# A nanobody against an archaeal winged helix-turn-helix regulator

A tyrosine stands on one of the target's helices, surrounded by lysines, a glutamine and a second tyrosine. The starting nanobody (VHH) meets this face with all three of its CDR loops. The target is a winged helix-turn-helix transcriptional regulator, or possibly one domain of it, from a Methanomassiliicoccales archaeon.

Target: MRGVERNRIAVFLIDPVVLYILAATSKRCLTVSEIAPVVNLPAATCYKLIYQMDKLGLVAFCGNGRNNGRGKAAAYTSVLKEMHLEMKNSVIVLRVTWKNGTSDEFRKDLVPQTAEKVTYGTMGVMPSEADAASE

Starting binder: QVQLQESGGGLVQSGGSLRLSCAASRNISDLFVVGWYRQAPGNQRELVASILDDGTTYYVDSVKGRFTISRDIAENTVYLQMNSLNPEDTAVYYCKGEEVIDDEKYEYWGKGTQVTVSS

Every structure and outcome here is a model's prediction, untested by experiment. Numbering runs sequentially along each chain, not by an antibody scheme. Swaps are always in the binder, and each variant is compared with the reference, the best design up to that point.

## The CDR loops and the target's helices

Q: What does F32→L do in CDR1?

A: F32 rests against the target's Y47, K48 and Y51, the central tyrosine. The variant comes out behind in the prediction. Leucine keeps Y47 and K48 but loses Y51, suggesting that the ring's reach matters.

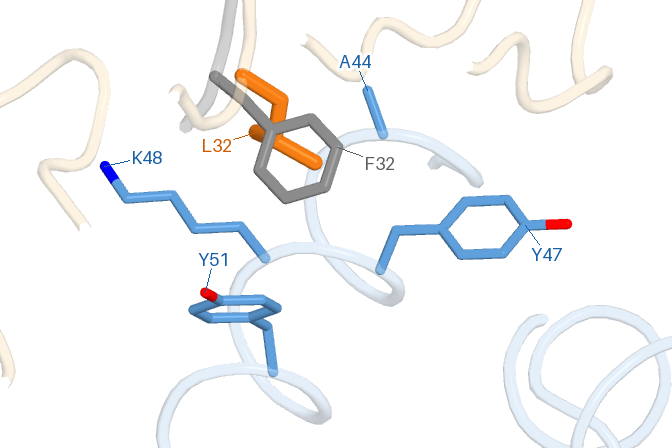
F32→L beside the target's Y47, K48 and Y51, with the old side chain gray, the new one orange and target residues blue. The close-ups each come from a single predicted structure, whose polar contacts are dashed; the description keeps to bonds found in a majority of the models.

Q: How do D53→R and Y58→F fare in CDR2?

A: D53 forms a salt bridge with the target's K48, while Y58 lies against its Q52, K55 and L56. The prediction puts the pair far behind, with no reliable placement. Arginine may repel K48, but neither swap is isolated.

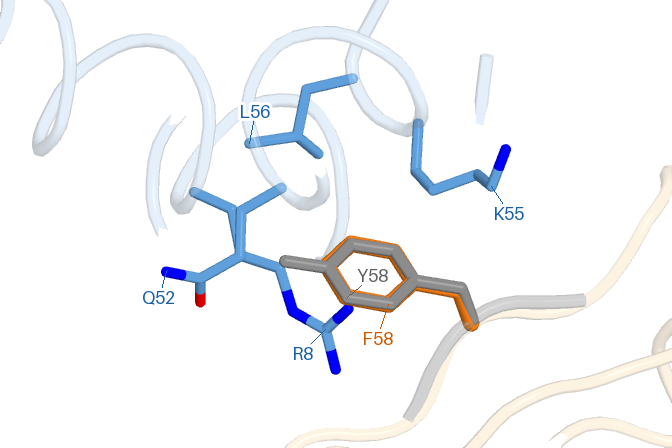
Y58→F, laid onto the earlier pose, near the target's Q52, K55 and L56.

Q: What about E98→Y with D103→E in CDR3?

A: E98 grazes the target's Y51, and D103 touches its A43. This variant comes out far behind. Both new residues keep those contacts, but the binder's F32 loses Y51 and its K64 loses the target's R2.

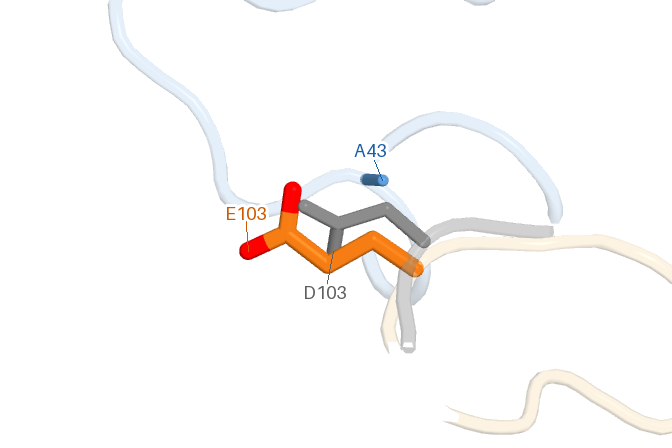
D103→E beside the target's A43.

Q: What does E98→Y do alone?

A: The glutamate only brushes the target's Y51, yet replacing it leaves the design far behind, without a dependable pose. This swap could account for the previous result, though so faint a contact does not explain why.

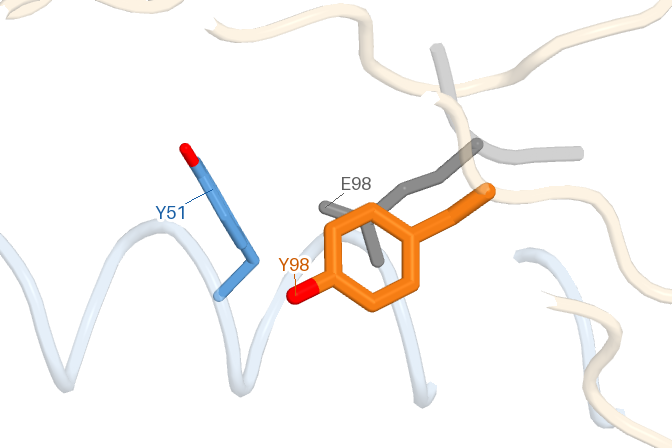
E98→Y near the target's Y51.

Q: How does D103→F fare?

A: D103 sits against the target's A43. Phenylalanine lands far behind in the prediction, despite adding contact with the target's S33 and A36 and hydrogen-bonding through its backbone to Y47 and N67. More contact evidently need not mean a better design.

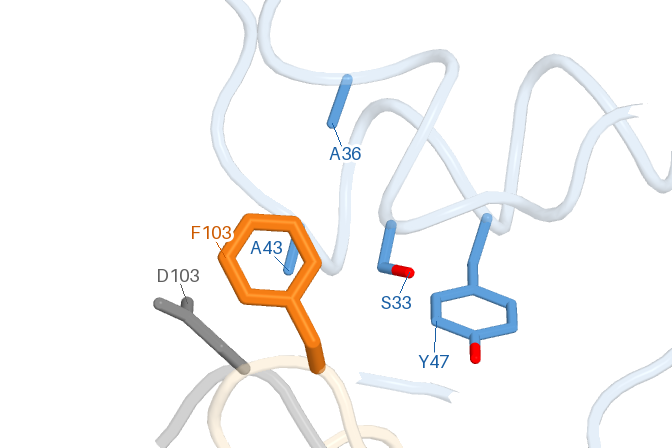
D103→F among the target's S33, A36, A43 and Y47.

Q: What follows from F32→S with D103→I?

A: F32 covers the target's Y47, K48 and Y51, and D103 meets its A43. The variant falls far behind, and the model cannot place it with confidence. Losing the ring may contribute, but the effects cannot be separated.

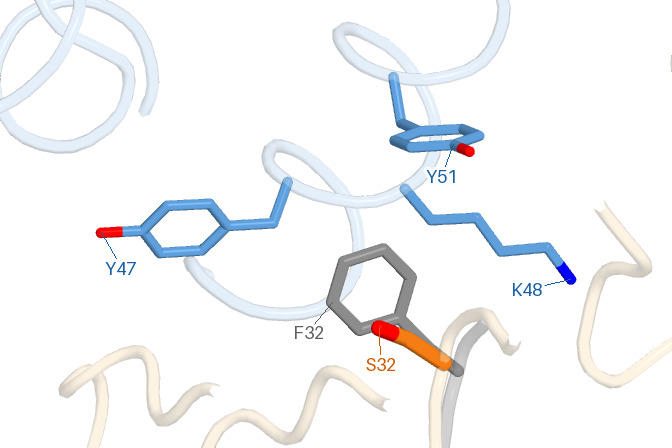
F32→S, laid onto the earlier pose, near the target's Y47, K48 and Y51.

## The helix face and its flanking loops

Q: What does Y58→L do?

A: Y58 leans on the target's Q52, K55 and L56. Leucine comes out ahead in the prediction, and this variant becomes the reference. The pose shifts, with L58 keeping Q52 and K55 but trading L56 for E5. In the framework, the binder's L47 reaches the target's V4 and its E46 forms a salt bridge with R2, although the binder's D54 loses its bridge to K48. The smaller side chain probably lets the nanobody settle against the target's N-terminal loop.

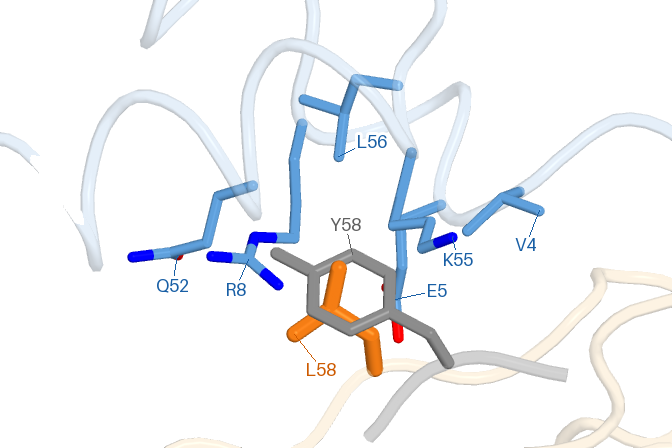
Y58→L among the target's E5, Q52, K55 and L56.

Q: How do F32→D and V33→L fare together?

A: Both original residues touch the target's Y51. The pair ends up far behind, with no trustworthy pose. A charge beside that ring, or crowding by leucine, could be responsible.

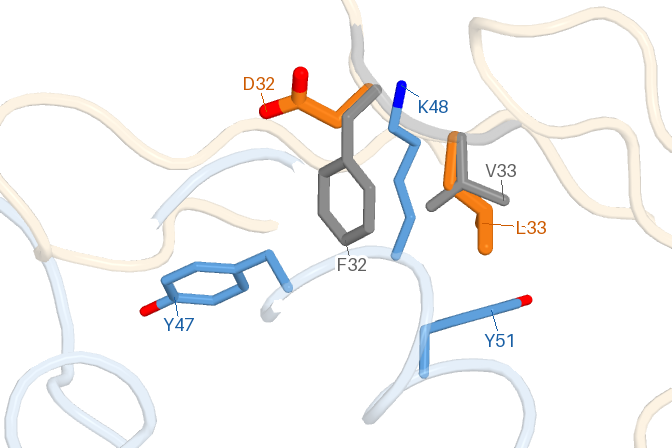
F32→D and V33→L, laid onto the earlier pose, near the target's Y47, K48 and Y51.

Q: What about Y59→F with E104→Y?

A: Y59 hydrogen-bonds through its backbone to the target's E5, and E104 bonds to the backbone of the target's G71. The prediction puts this variant ahead, and both swaps join L58 in the reference. F59 keeps the backbone bonds, which need no hydroxyl. Y104 nestles against the target's loop residues N67, N68, K72 and A73, while the binder's D103 gains a hydrogen bond to T31 and its L58 reaches Y51. The ring's broad loop contact is a plausible cause, but neither swap is tested alone.

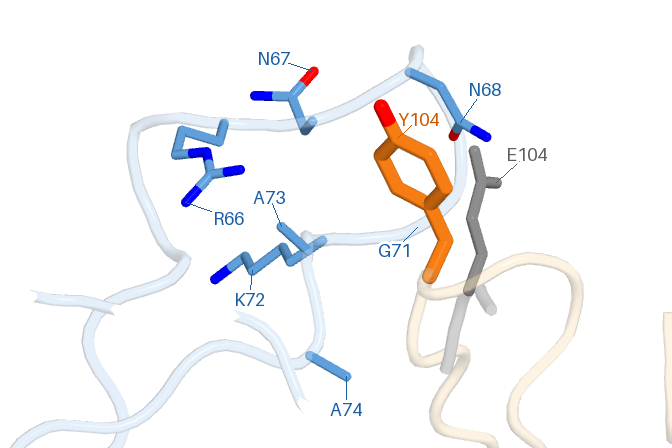
E104→Y beside the target's N67, N68, G71, K72 and A73.

Q: What happens with V33→L and L58→Y?

A: V33 touches the target's Y51, and L58 spans its E5, Y51, Q52 and K55. The combination comes out far behind. L33 retains Y51, and Y58 hydrogen-bonds to Q52 but loses E5. The pose shifts, parting the binder's F32 from the target's Y51, Y37 from K55, and L47 from V4.

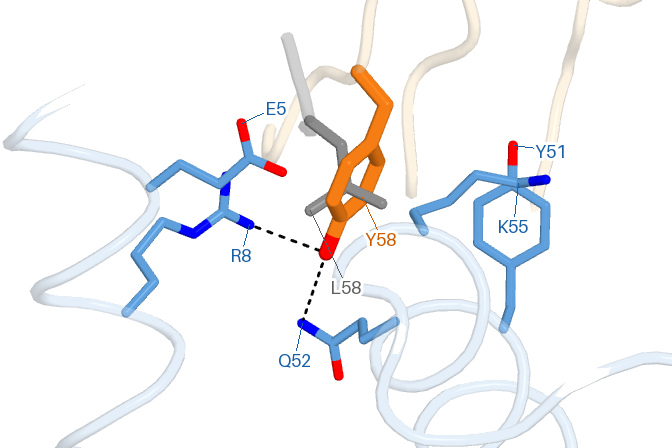
L58→Y near the target's E5, Y51, Q52 and K55.

Q: And L58→Y by itself?

A: L58 again starts against the target's E5, Y51, Q52 and K55. Tyrosine alone puts the design far behind. It bonds to Q52, but the pose moves and the same framework contacts with K55 and V4 disappear. One hydrogen bond apparently cannot make up for the altered seating.

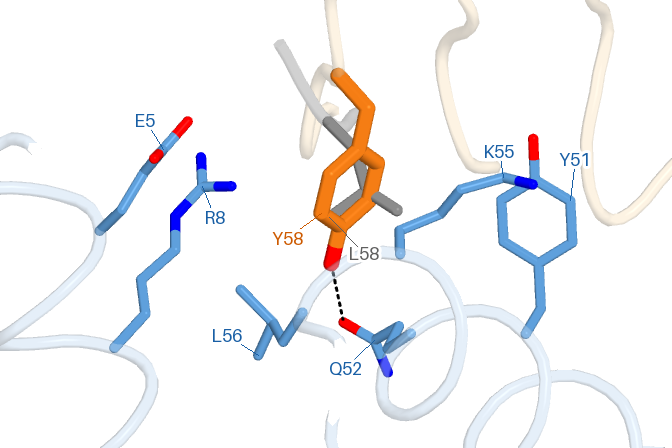
L58→Y among the target's E5, Y51, Q52, K55 and L56.

## The edges of CDR2 and CDR3

Q: What do T57→A and E98→L do?

A: T57 skims the target's E5 and R8, and E98 its Y51. The variant finishes far behind, its placement uncertain. These light contacts offer no explanation.

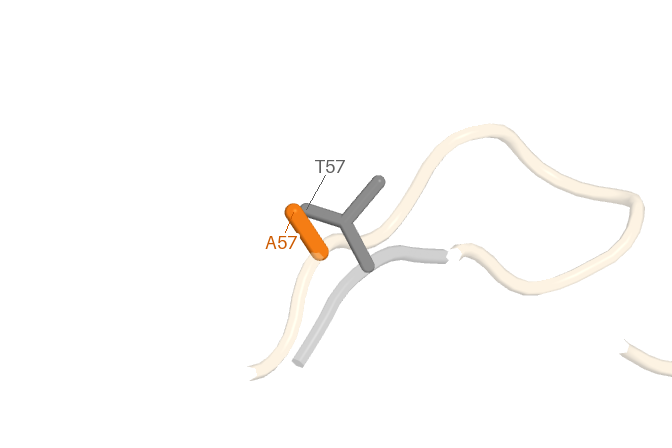
T57→A, with no target residue close enough to be drawn.

Q: How does T57→Q with D103→W fare?

A: T57 lightly touches the target's E5 and R8. D103 now hydrogen-bonds to the target's T31 and S33 and pairs backbones with A74. The prediction places the variant far behind. It adopts a different pose, with W103 against the target's A10, I92 and F106 through K108, and Q57 making no lasting contact. Tryptophan probably cannot stand in for aspartate's polar network, though Q57 may contribute.

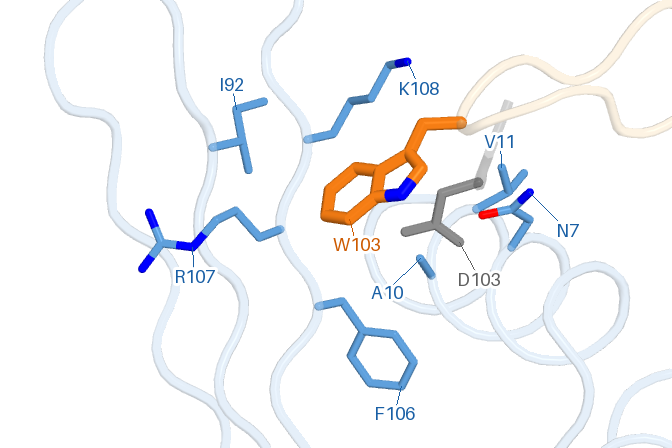
D103→W, with the old binder laid onto the new pose, near the target's A10, I92 and F106.

Q: What about F59→S with K105→P?

A: F59 makes backbone bonds to the target's E5, while K105 lies on the target's F61 and pairs backbones with K72. Together the swaps come out far behind. S59 only grazes E5, and P105 meets the target's Y47 instead. Proline lacks a backbone NH and may distort CDR3, but either lost anchor could matter.

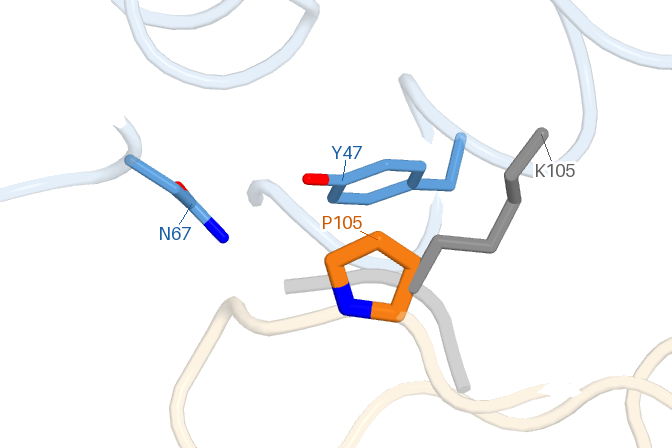
K105→P, with the old binder laid onto the new pose, near the target's Y47 and N67.

## Around the target's Y47, K48 and Y51

Q: What does L52→N do?

A: L52 presses against the target's K48 and Y51. Asparagine drops the design far behind. It hardly reaches K48 and loses Y51, while the binder's Y104 loses the target's N67 and N68. A lysine stem and an aromatic ring likely need a nonpolar partner here.

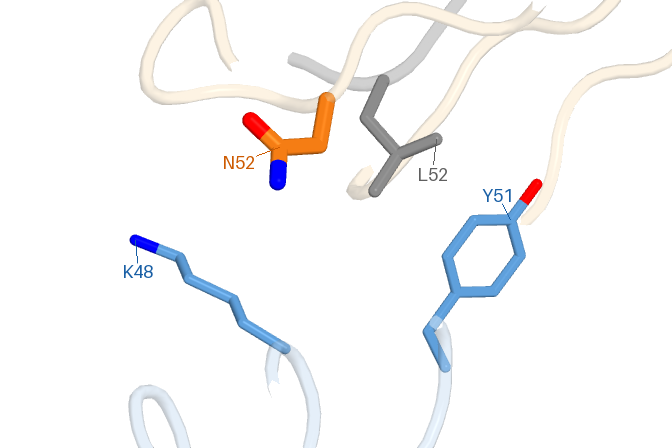
L52→N beside the target's K48 and Y51.

Q: How does D53→F fare?

A: D53 pairs its charge with the target's K48. This variant comes out far behind in the prediction. F53 meets the target's A44, and the binder's D54 takes over the salt bridge, but its L47, L58 and F59 lose contacts with the target's V4 or E5. The bridge from position 53 may help hold the whole binder in register.

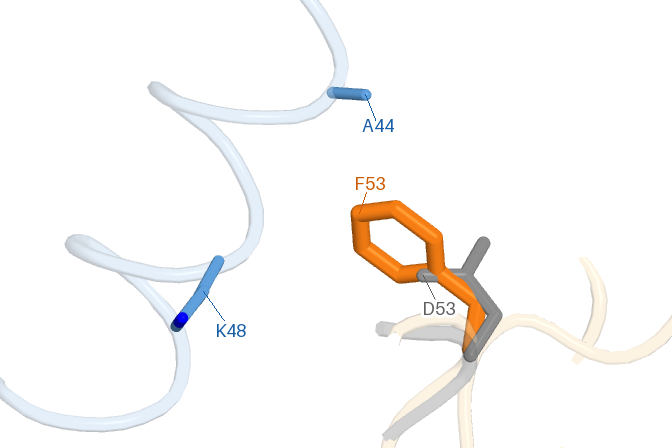
D53→F, with the old binder laid onto the new pose, near the target's A44 and K48.

Q: What follows from L52→D with V100→L?

A: L52 touches the target's K48 and Y51, and V100 its Y47. The pair lands far behind. L100 keeps Y47, but D52 scarcely meets K48 despite their opposite charges, and the binder's S50 loses its hydrogen bond to Y51. This fits a nonpolar preference at 52, though L100 may share responsibility.

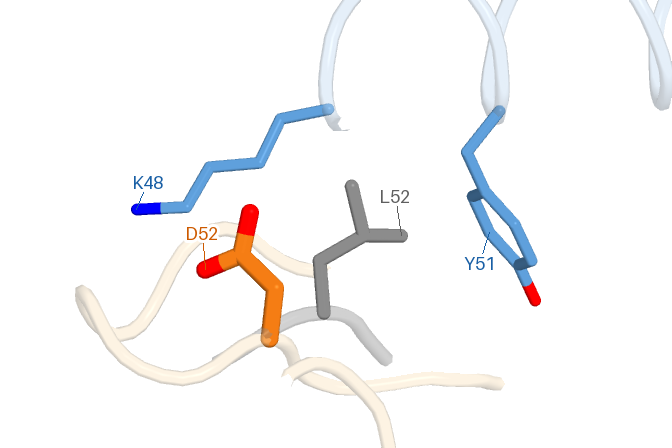
L52→D beside the target's K48 and Y51.

Q: What do L58→Y and V100→I do together?

A: L58 contacts the target's E5, Y51, Q52 and K55, and V100 its Y47. The prediction leaves this variant far behind. I100 adds the target's A44 and Y58 bonds to Q52, but the pose shifts and the framework contacts with K55 and V4 are lost. Tyrosine does this alone, so little can be concluded about isoleucine.

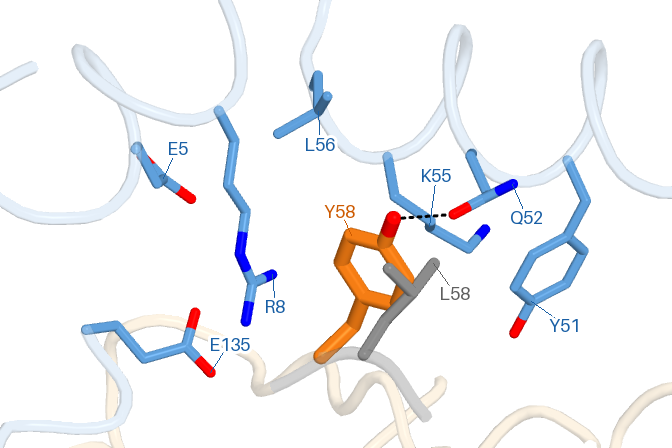
L58→Y near the target's E5, Y51, Q52, K55 and L56.

## What this target wants from a binder

The best design carries Y58→L, Y59→F and E104→Y. It comes out far ahead of the start in the prediction, with a confidently modelled interface.

Final binder: QVQLQESGGGLVQSGGSLRLSCAASRNISDLFVVGWYRQAPGNQRELVASILDDGTTLFVDSVKGRFTISRDIAENTVYLQMNSLNPEDTAVYYCKGEEVIDDYKYEYWGKGTQVTVSS

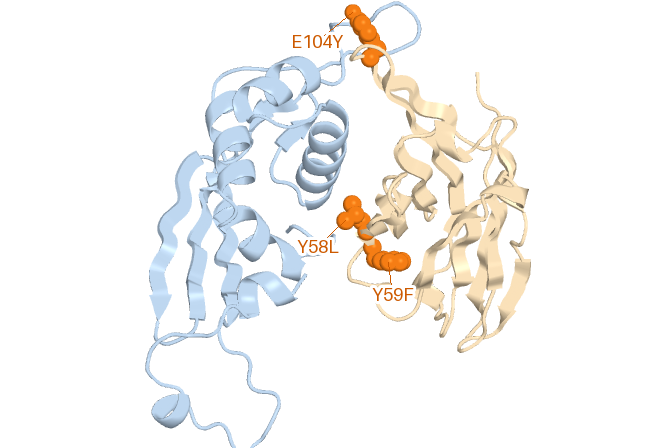
The whole final complex, with the target pale blue, the binder pale orange and side chains that differ from the start as orange spheres.

The predictions favor nonpolar cover around the target's Y47, K48 and Y51, supplied by the binder's F32, V33, L52 and V100, with an acidic D53 facing K48. At binder position 58 they favor leucine over tyrosine, apparently because it lets the framework meet the target's V4 and K55.

At one edge, the favored design bonds to the target's E5 through the backbone of F59. At the other, its small polar D103 bonds to the target's T31 and S33, while Y104 and the backbone of K105 engage the loop from N67 to A73.

The predictions disfavor smaller side chains at binder position 32, polar ones at 52, loss of the acid at 53, and bulky hydrophobic ones at 103. They also favor keeping E98, although its contacts do not show why. Extra contacts tend not to pay when the binder shifts away from its existing anchors.